# Mutating a minibinder against an LptE family protein

The target is an LptE family protein from Prosthecochloris.

Target sequence: MNRLAALPIMLCMLMLMQGCYSFHGGSVPAHITTVAVPLFEDRTGAGVSQLTVDFTEQLIRHIEARSRLQVGPNRDRTDAVVEAEMTSFTDESSQLSSETERALTNRITIVVHARFLDNTTRKPLFPRTSFTGFADYASGDFPGQQKAIDAAVDQITEDLFNRMISIW

Starting binder sequence: SHQLNELKKKLRRLRWIKENMKEQIERNKKKLKRLKKKLKRKNTKKVRKQVIQTQREIKSQKQVVKKLQIKITITIIQIQN

A model of the two together, with the target as the first chain:
Amino acid sequence: MNRLAALPIMLCMLMLMQGCYSFHGGSVPAHITTVAVPLFEDRTGAGVSQLTVDFTEQLIRHIEARSRLQVGPNRDRTDAVVEAEMTSFTDESSQLSSETERALTNRITIVVHARFLDNTTRKPLFPRTSFTGFADYASGDFPGQQKAIDAAVDQITEDLFNRMISIW
Amino acid sequence: SHQLNELKKKLRRLRWIKENMKEQIERNKKKLKRLKKKLKRKNTKKVRKQVIQTQREIKSQKQVVKKLQIKITITIIQIQN
């Protein structure tokens, strides 16, 4: 009797442990285990190529930390590839109503276009899609400008990663 | 050992990014050559803007390669310690 009761409990515990490692791969088919993340292209004309490195490194960190996918270096030997380009970088005055003081704000806006391709079927997992990030900072505040850039990059990489794994 | 493996992974990624950036620079240098030929045939505002933007991009990319090389050197030192 005790051995028979212990067996169901042990099997239930094993099932719970397996469930903890299950990922819900919404739009990512189960046959895709490796993904290439080529360096983002800079198509902005704004001379901000460091951001392409930041985008690439941050996206890779998301994929490795928050999914079962493994990042491979060779786009020709991975199951899938995400191709991305930064198409716009702007830093423009963004005046919200200034009721008491003449504070000027600037808005950093970044646009990335990306597509996610299944190398095994040669069909897109999602087509070329735009991802926009933005943040405001006080005009002339250079540390604030960098924080706004970082926030826009964070927004885009989070959204792009979520689109890749469809966790919405 | 786990920290050492993470540093080695970081080093491989940094080197890979640097090589990819160098390839992008070479593509942009070829693009710039074509744009300068086009500028000699038709000196339009559009072509002049494209030349300036491509030159700016190459300059920015070269600065990034320089920073990546510094990061690579630092990572190598960390691995050796």

All structures and binding effects described here are computed, not measured.

## Round 1: positions 64 and 68

The mutations are V to K at position 64 and L to W at position 68, in the binder's second helix. V64 rests against target S49 and Q50, while L68 grazes target V53.

The predicted binding outlook is strongly negative, so the starting design remains the running best. No reliable binding arrangement emerges. The larger side chains may crowd the target helix, but neither is tested alone.

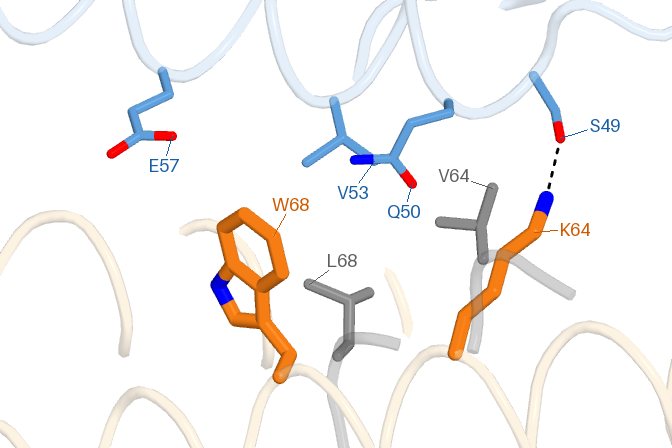
V to K at position 64 and L to W at position 68 near target S49, Q50 and V53, with old side chains gray, new ones orange and target residues blue. These views use one predicted model apiece and draw its polar contacts as dashes; the text follows the consensus of the predictions, so the two can differ.

## Round 2: positions 16 and 56

The mutations are W to L at position 16 and R to L at position 56. W16, in the first helix, covers target V37, P38 and P73 and hydrogen-bonds to the P73 backbone. R56 contacts target G47 and hydrogen-bonds to the G45 backbone.

Introducing the pair sharply lowers predicted affinity, and it is discarded. The binder moves, with L16 reaching only target P73 and L56 making no lasting contact. Leucine can supply neither a broad ring nor a side-chain hydrogen bond, so either substitution could be costly.

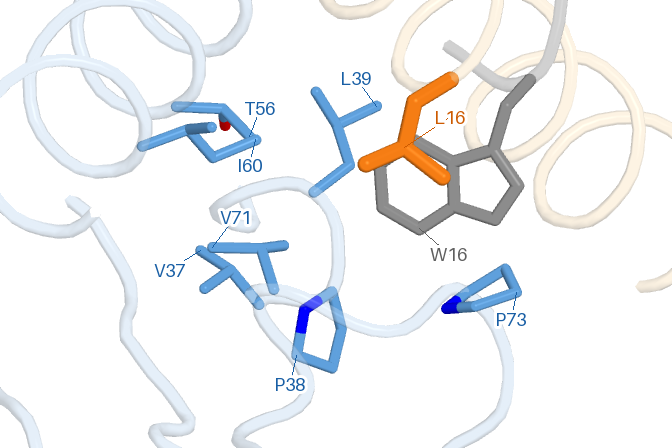
W to L at position 16, with target V37, P38 and P73.

## Round 3: positions 20 and 64

The mutations are N to L at position 20 and V to E at position 64. N20 lies against target L39, and V64 against target S49 and Q50.

Together they greatly weaken the modelled interaction and are dropped. L20 still meets target L39 and E64 meets target Q50, but the binder shifts and its W16 loses target P38 and the hydrogen bond to P73. Either mutation may be disturbing the fit.

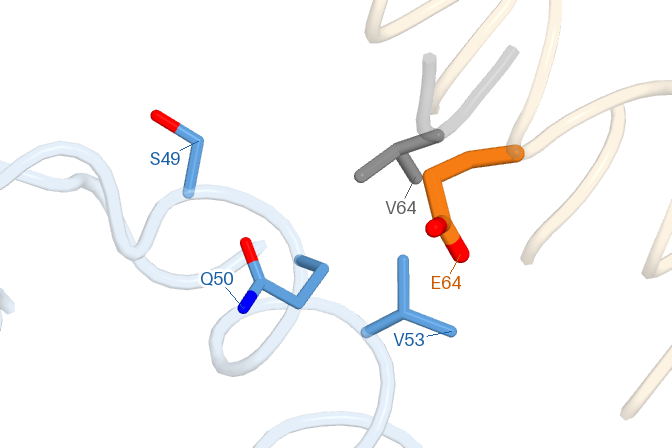
V to E at position 64, with target S49, Q50 and V53.

## Round 4: position 21

The mutation is M to F at position 21, where the methionine contacts target L39.

With it in place, the binder is predicted to fall far below the running best, so M21 stays. F21 reaches target S49 and V53 as well as L39, but the binder is displaced. Its R13 loses target I60, and its R56 loses the hydrogen bond to target G45. The rigid ring probably acts as a wedge where flexible methionine fits.

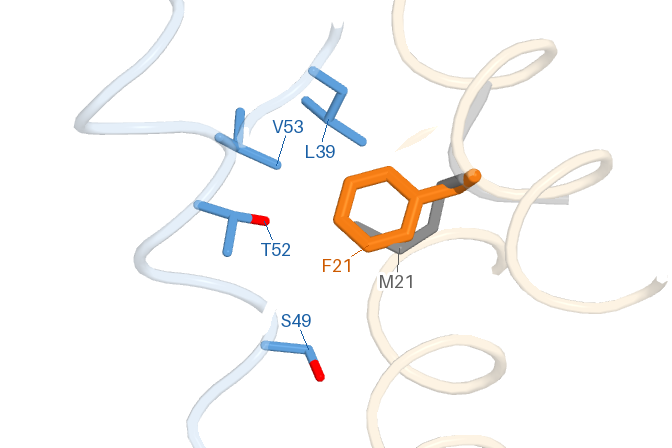
M to F at position 21, with target L39, S49 and V53.

## Round 5: positions 53 and 60

The mutations are Q to I at position 53 and S to V at position 60. Q53 brushes target G45, while S60 hydrogen-bonds to target G47 and S49.

The predicted binding outlook is positive, and this design becomes the running best. Both new residues touch the target only lightly, and the serine's hydrogen bonds are gone. In the first helix, R13, W16 and I17 gain contacts with target R61, V71 and T56 respectively, although W16 leaves target P38. A slightly different seating may explain the gain, which cannot be assigned to either mutation.

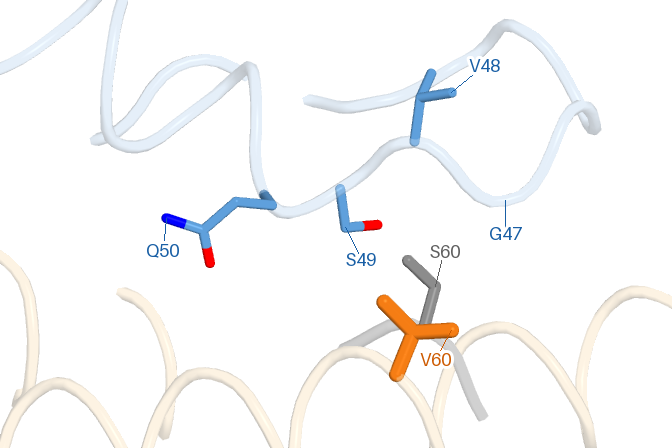
S to V at position 60, with target G47, S49 and Q50.

## Round 6: positions 20 and 64

The mutations are N to T at position 20 and V to N at position 64. N20 now contacts target L39 and hydrogen-bonds to its backbone, and V64 touches target Q50.

Introducing them cuts predicted affinity severely, and both are set aside. The complex has no dependable predicted arrangement. Threonine may miss the backbone bond, or asparagine may fit poorly beside target Q50.

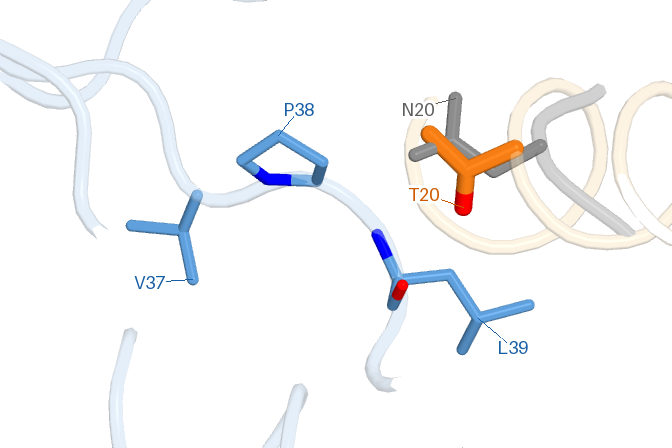
N to T at position 20, overlaid on the earlier design's pose, with target V37, P38 and L39.

## Round 7: position 20

The mutation is N to D at position 20, replacing the asparagine that hydrogen-bonds to the backbone of target L39.

This change strengthens the modelled interaction and joins the running best. D20 keeps the same contact and hydrogen bond, so the contacts do not explain the gain. One possibility is that the similarly shaped carboxylate is a better acceptor for a backbone NH.

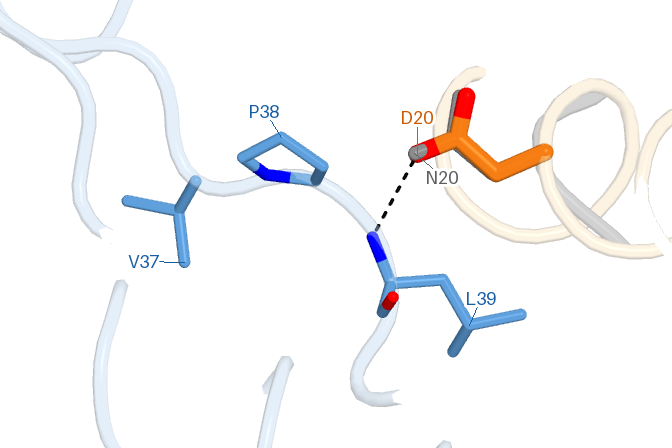
N to D at position 20, with target V37, P38 and L39.

## Round 8: position 52

The mutation is I to K at position 52, a second-helix site with no persistent target contact.

With it in place, the binder is expected to roughly match the running best, and I52 is retained. K52 also stays clear of the target, which probably explains the tolerance. A hydrogen bond appears between binder Q24 and target E41, without evident benefit.

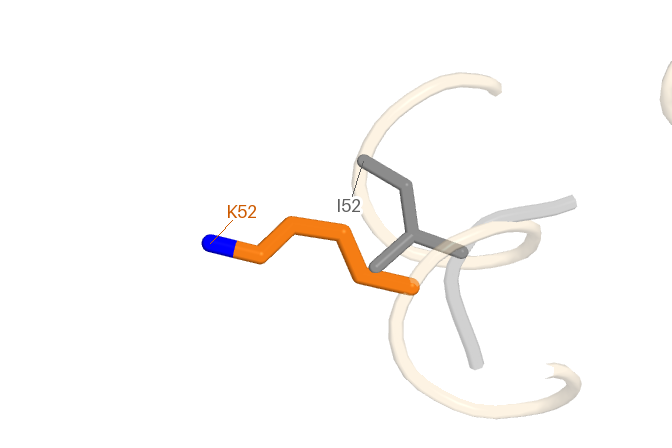
I to K at position 52, with no target residue near enough to draw.

## Round 9: positions 64 and 71

The mutations are V to T at position 64 and K to R at position 71. V64 sits against target Q50, while K71 makes no regular contact.

The computed binding outlook is favorable, and both enter the running best. T64 keeps the contact with target Q50, R71 forms a salt bridge with target E57, and binder V60 settles against target S49. Threonine preserves valine's branched shape, unlike the earlier replacements here, and arginine reaches an acidic partner. Either or both may contribute.

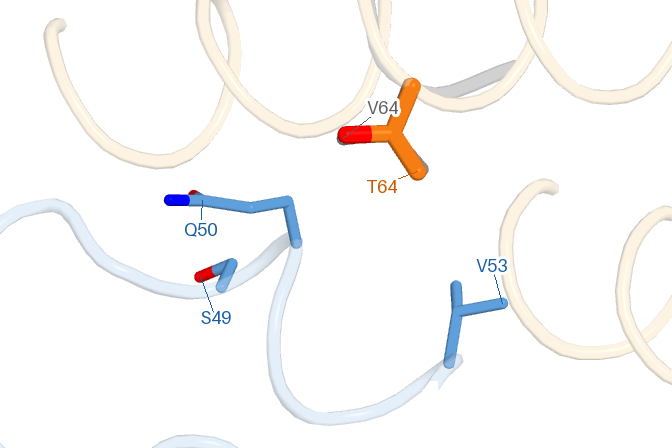
V to T at position 64, with target S49, Q50 and V53.

## Round 10: position 14

The mutation is L to F at position 14, where the leucine just reaches target E57.

Introducing it leaves predicted affinity about the same, so L14 stays. F14 lies against target E57, whose salt bridge passes from binder R71 to binder R13. The exchange of partners may amount to an even trade.

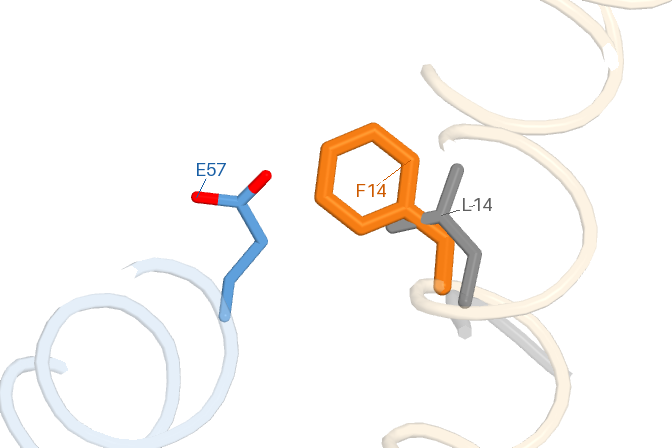
L to F at position 14, with target E57.

## Round 11: position 53

The mutation is I to T at position 53, where the isoleucine now rests on target G45.

The modelled interaction is essentially unchanged in strength, and I53 is kept. T53 only skims the glycine, suggesting that close hydrophobic contact here matters little.

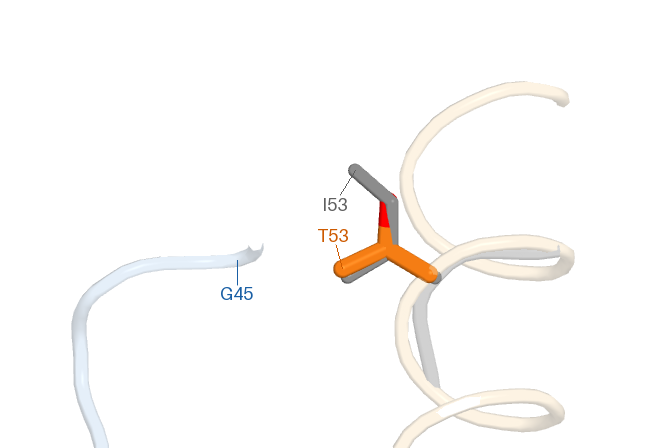
I to T at position 53, with target G45.

## Round 12: position 60

The mutation is V to Y at position 60, where the valine nestles against target S49.

With it in place, the binder is predicted to underperform the running best, so V60 remains. Y60 contacts target G47 instead of S49. The ring is probably too large for the space that valine occupies.

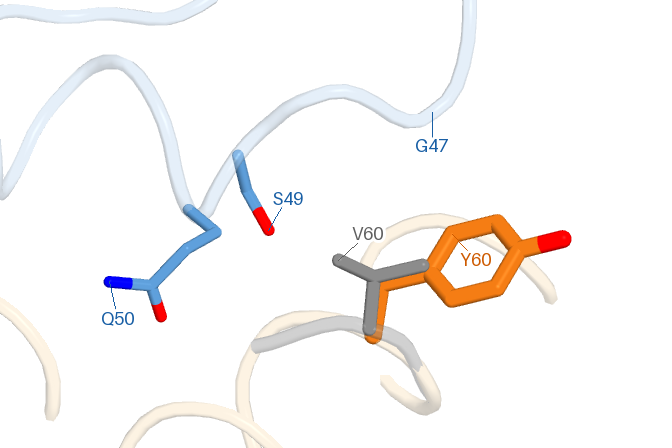
V to Y at position 60, with target G47, S49 and Q50.

## Round 13: positions 61 and 71

The mutations are Q to R at position 61 and R to P at position 71. Q61 grazes target S49, and R71 pairs with target E57.

The predicted binding outlook is very poor, and neither is carried forward. No trustworthy placement on the target is found. Proline cannot form the salt bridge and tends to disrupt helices, making it a plausible cause, though the longer side chain at 61 may also interfere.

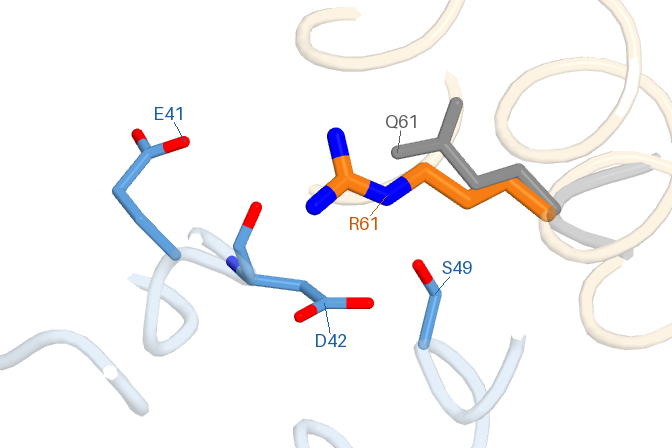
Q to R at position 61, overlaid on the earlier design's pose, with target E41, D42 and S49.

## Round 14: positions 9 and 24

The mutations are K to H at position 9 and Q to E at position 24. K9 by now only brushes target E64. Q24 hydrogen-bonds to target E41 and to the backbone of L39 and F40.

Introducing the pair lowers predicted affinity, and it is rejected. H9 remains a marginal contact, but E24 loses the hydrogen bonds and places a negative charge beside target E41. Binder R27 also loses its salt bridge to that glutamate. Position 24 is the likelier cause, although it is not isolated.

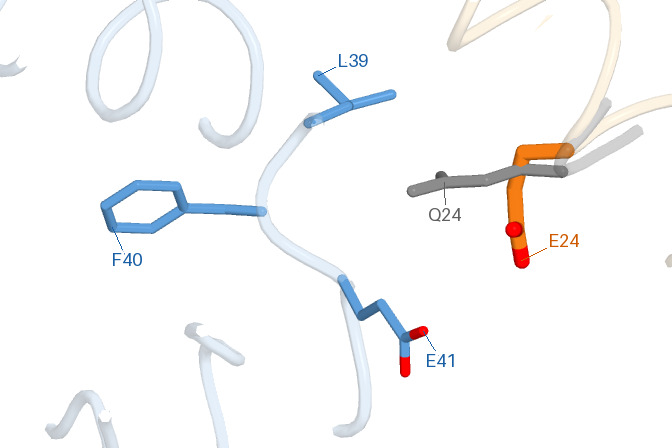
Q to E at position 24, with target L39, F40 and E41.

## Round 15: positions 20 and 24

The mutations are D to A at position 20 and Q to D at position 24. Both existing residues hydrogen-bond to the backbone of the target loop around L39.

Together they weaken the modelled interaction, so D20 and Q24 stay. A20 touches target L39 without bonding to it, D24 scarcely reaches it, and binder R27 again parts from target E41. Losing the polar grip on this loop probably explains the decline.

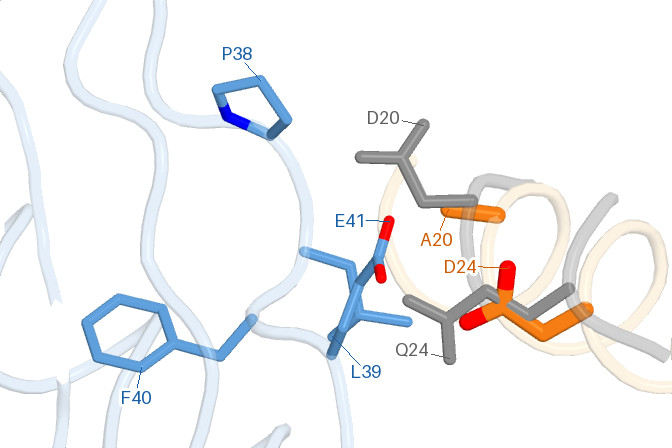
D to A at position 20 and Q to D at position 24, with target L39, F40 and E41.

## Round 16: positions 55 and 57

The mutations are Q to E at position 55 and E to N at position 57. Q55 has no stable target contact, while binder E57 sits near the similarly charged target D42.

With both in place, the binder is predicted to be on a par with the running best, which is retained. E55 stays away from the target, and N57 lightly touches target D42, G47 and S49. Binder R27 now lies near the positive target R43. The original repulsion may be minor, or its relief may be offset.

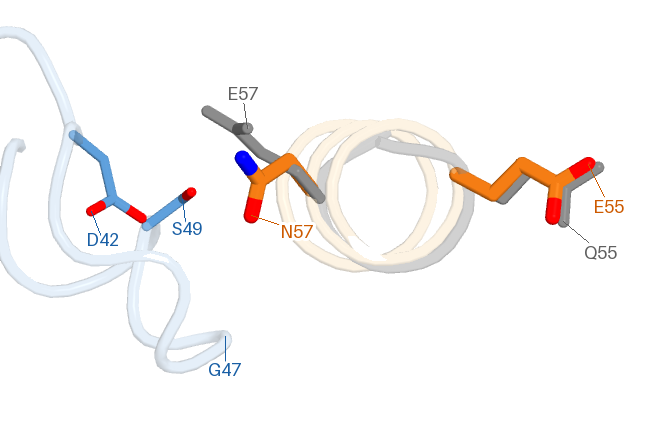
Q to E at position 55 and E to N at position 57, with target D42, G47 and S49.

## The final design

The best design overall comes from round 9. It carries D20, I53, V60, T64 and R71, has a confidently modelled interface, and is predicted to bind far better than the starting design.

Final binder sequence: SHQLNELKKKLRRLRWIKEDMKEQIERNKKKLKRLKKKLKRKNTKKVRKQVIITQREIKVQKQTVKKLQIRITITIIQIQN

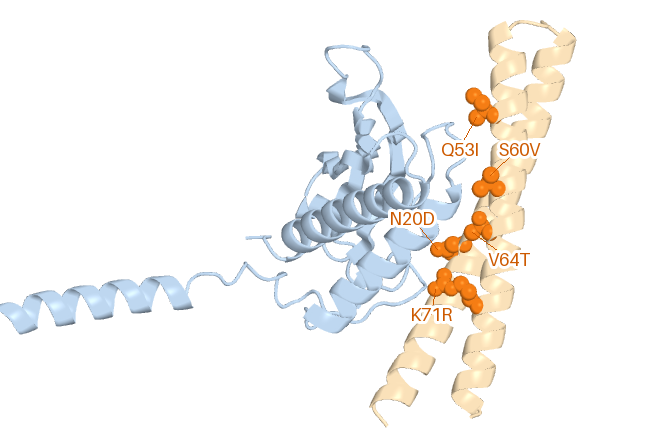
The final complex, with the target pale blue, the binder pale orange and side chains that differ from the start as orange spheres.

## What the target wants from a binder

The predictions favor a first helix that combines hydrophobic contact with hydrogen bonds to the target's loop backbone. Binder W16 lays a broad ring over target V71, G72 and P73, I17 meets the target helix around V53, and flexible M21 fits against target L39. Binder D20 and Q24 bond to the backbone at target L39 and F40, with aspartate preferred over asparagine at 20.

Positive side chains suit the target's glutamates: binder R13, R27 and R71 pair with target E64, E41 and E57 respectively. On the second helix, the predictions favor compact, branched residues at 60 and 64, facing target S49 and Q50. Binder positions 14, 52, 53, 55 and 57 tolerate the substitutions tried.

The models argue against aromatic rings at binder positions 21 and 60. Less certainly, because these mutations come in pairs, they also disfavor acids at 24, long charged residues or asparagine at 64, proline at 71, and leucine in place of W16 or R56.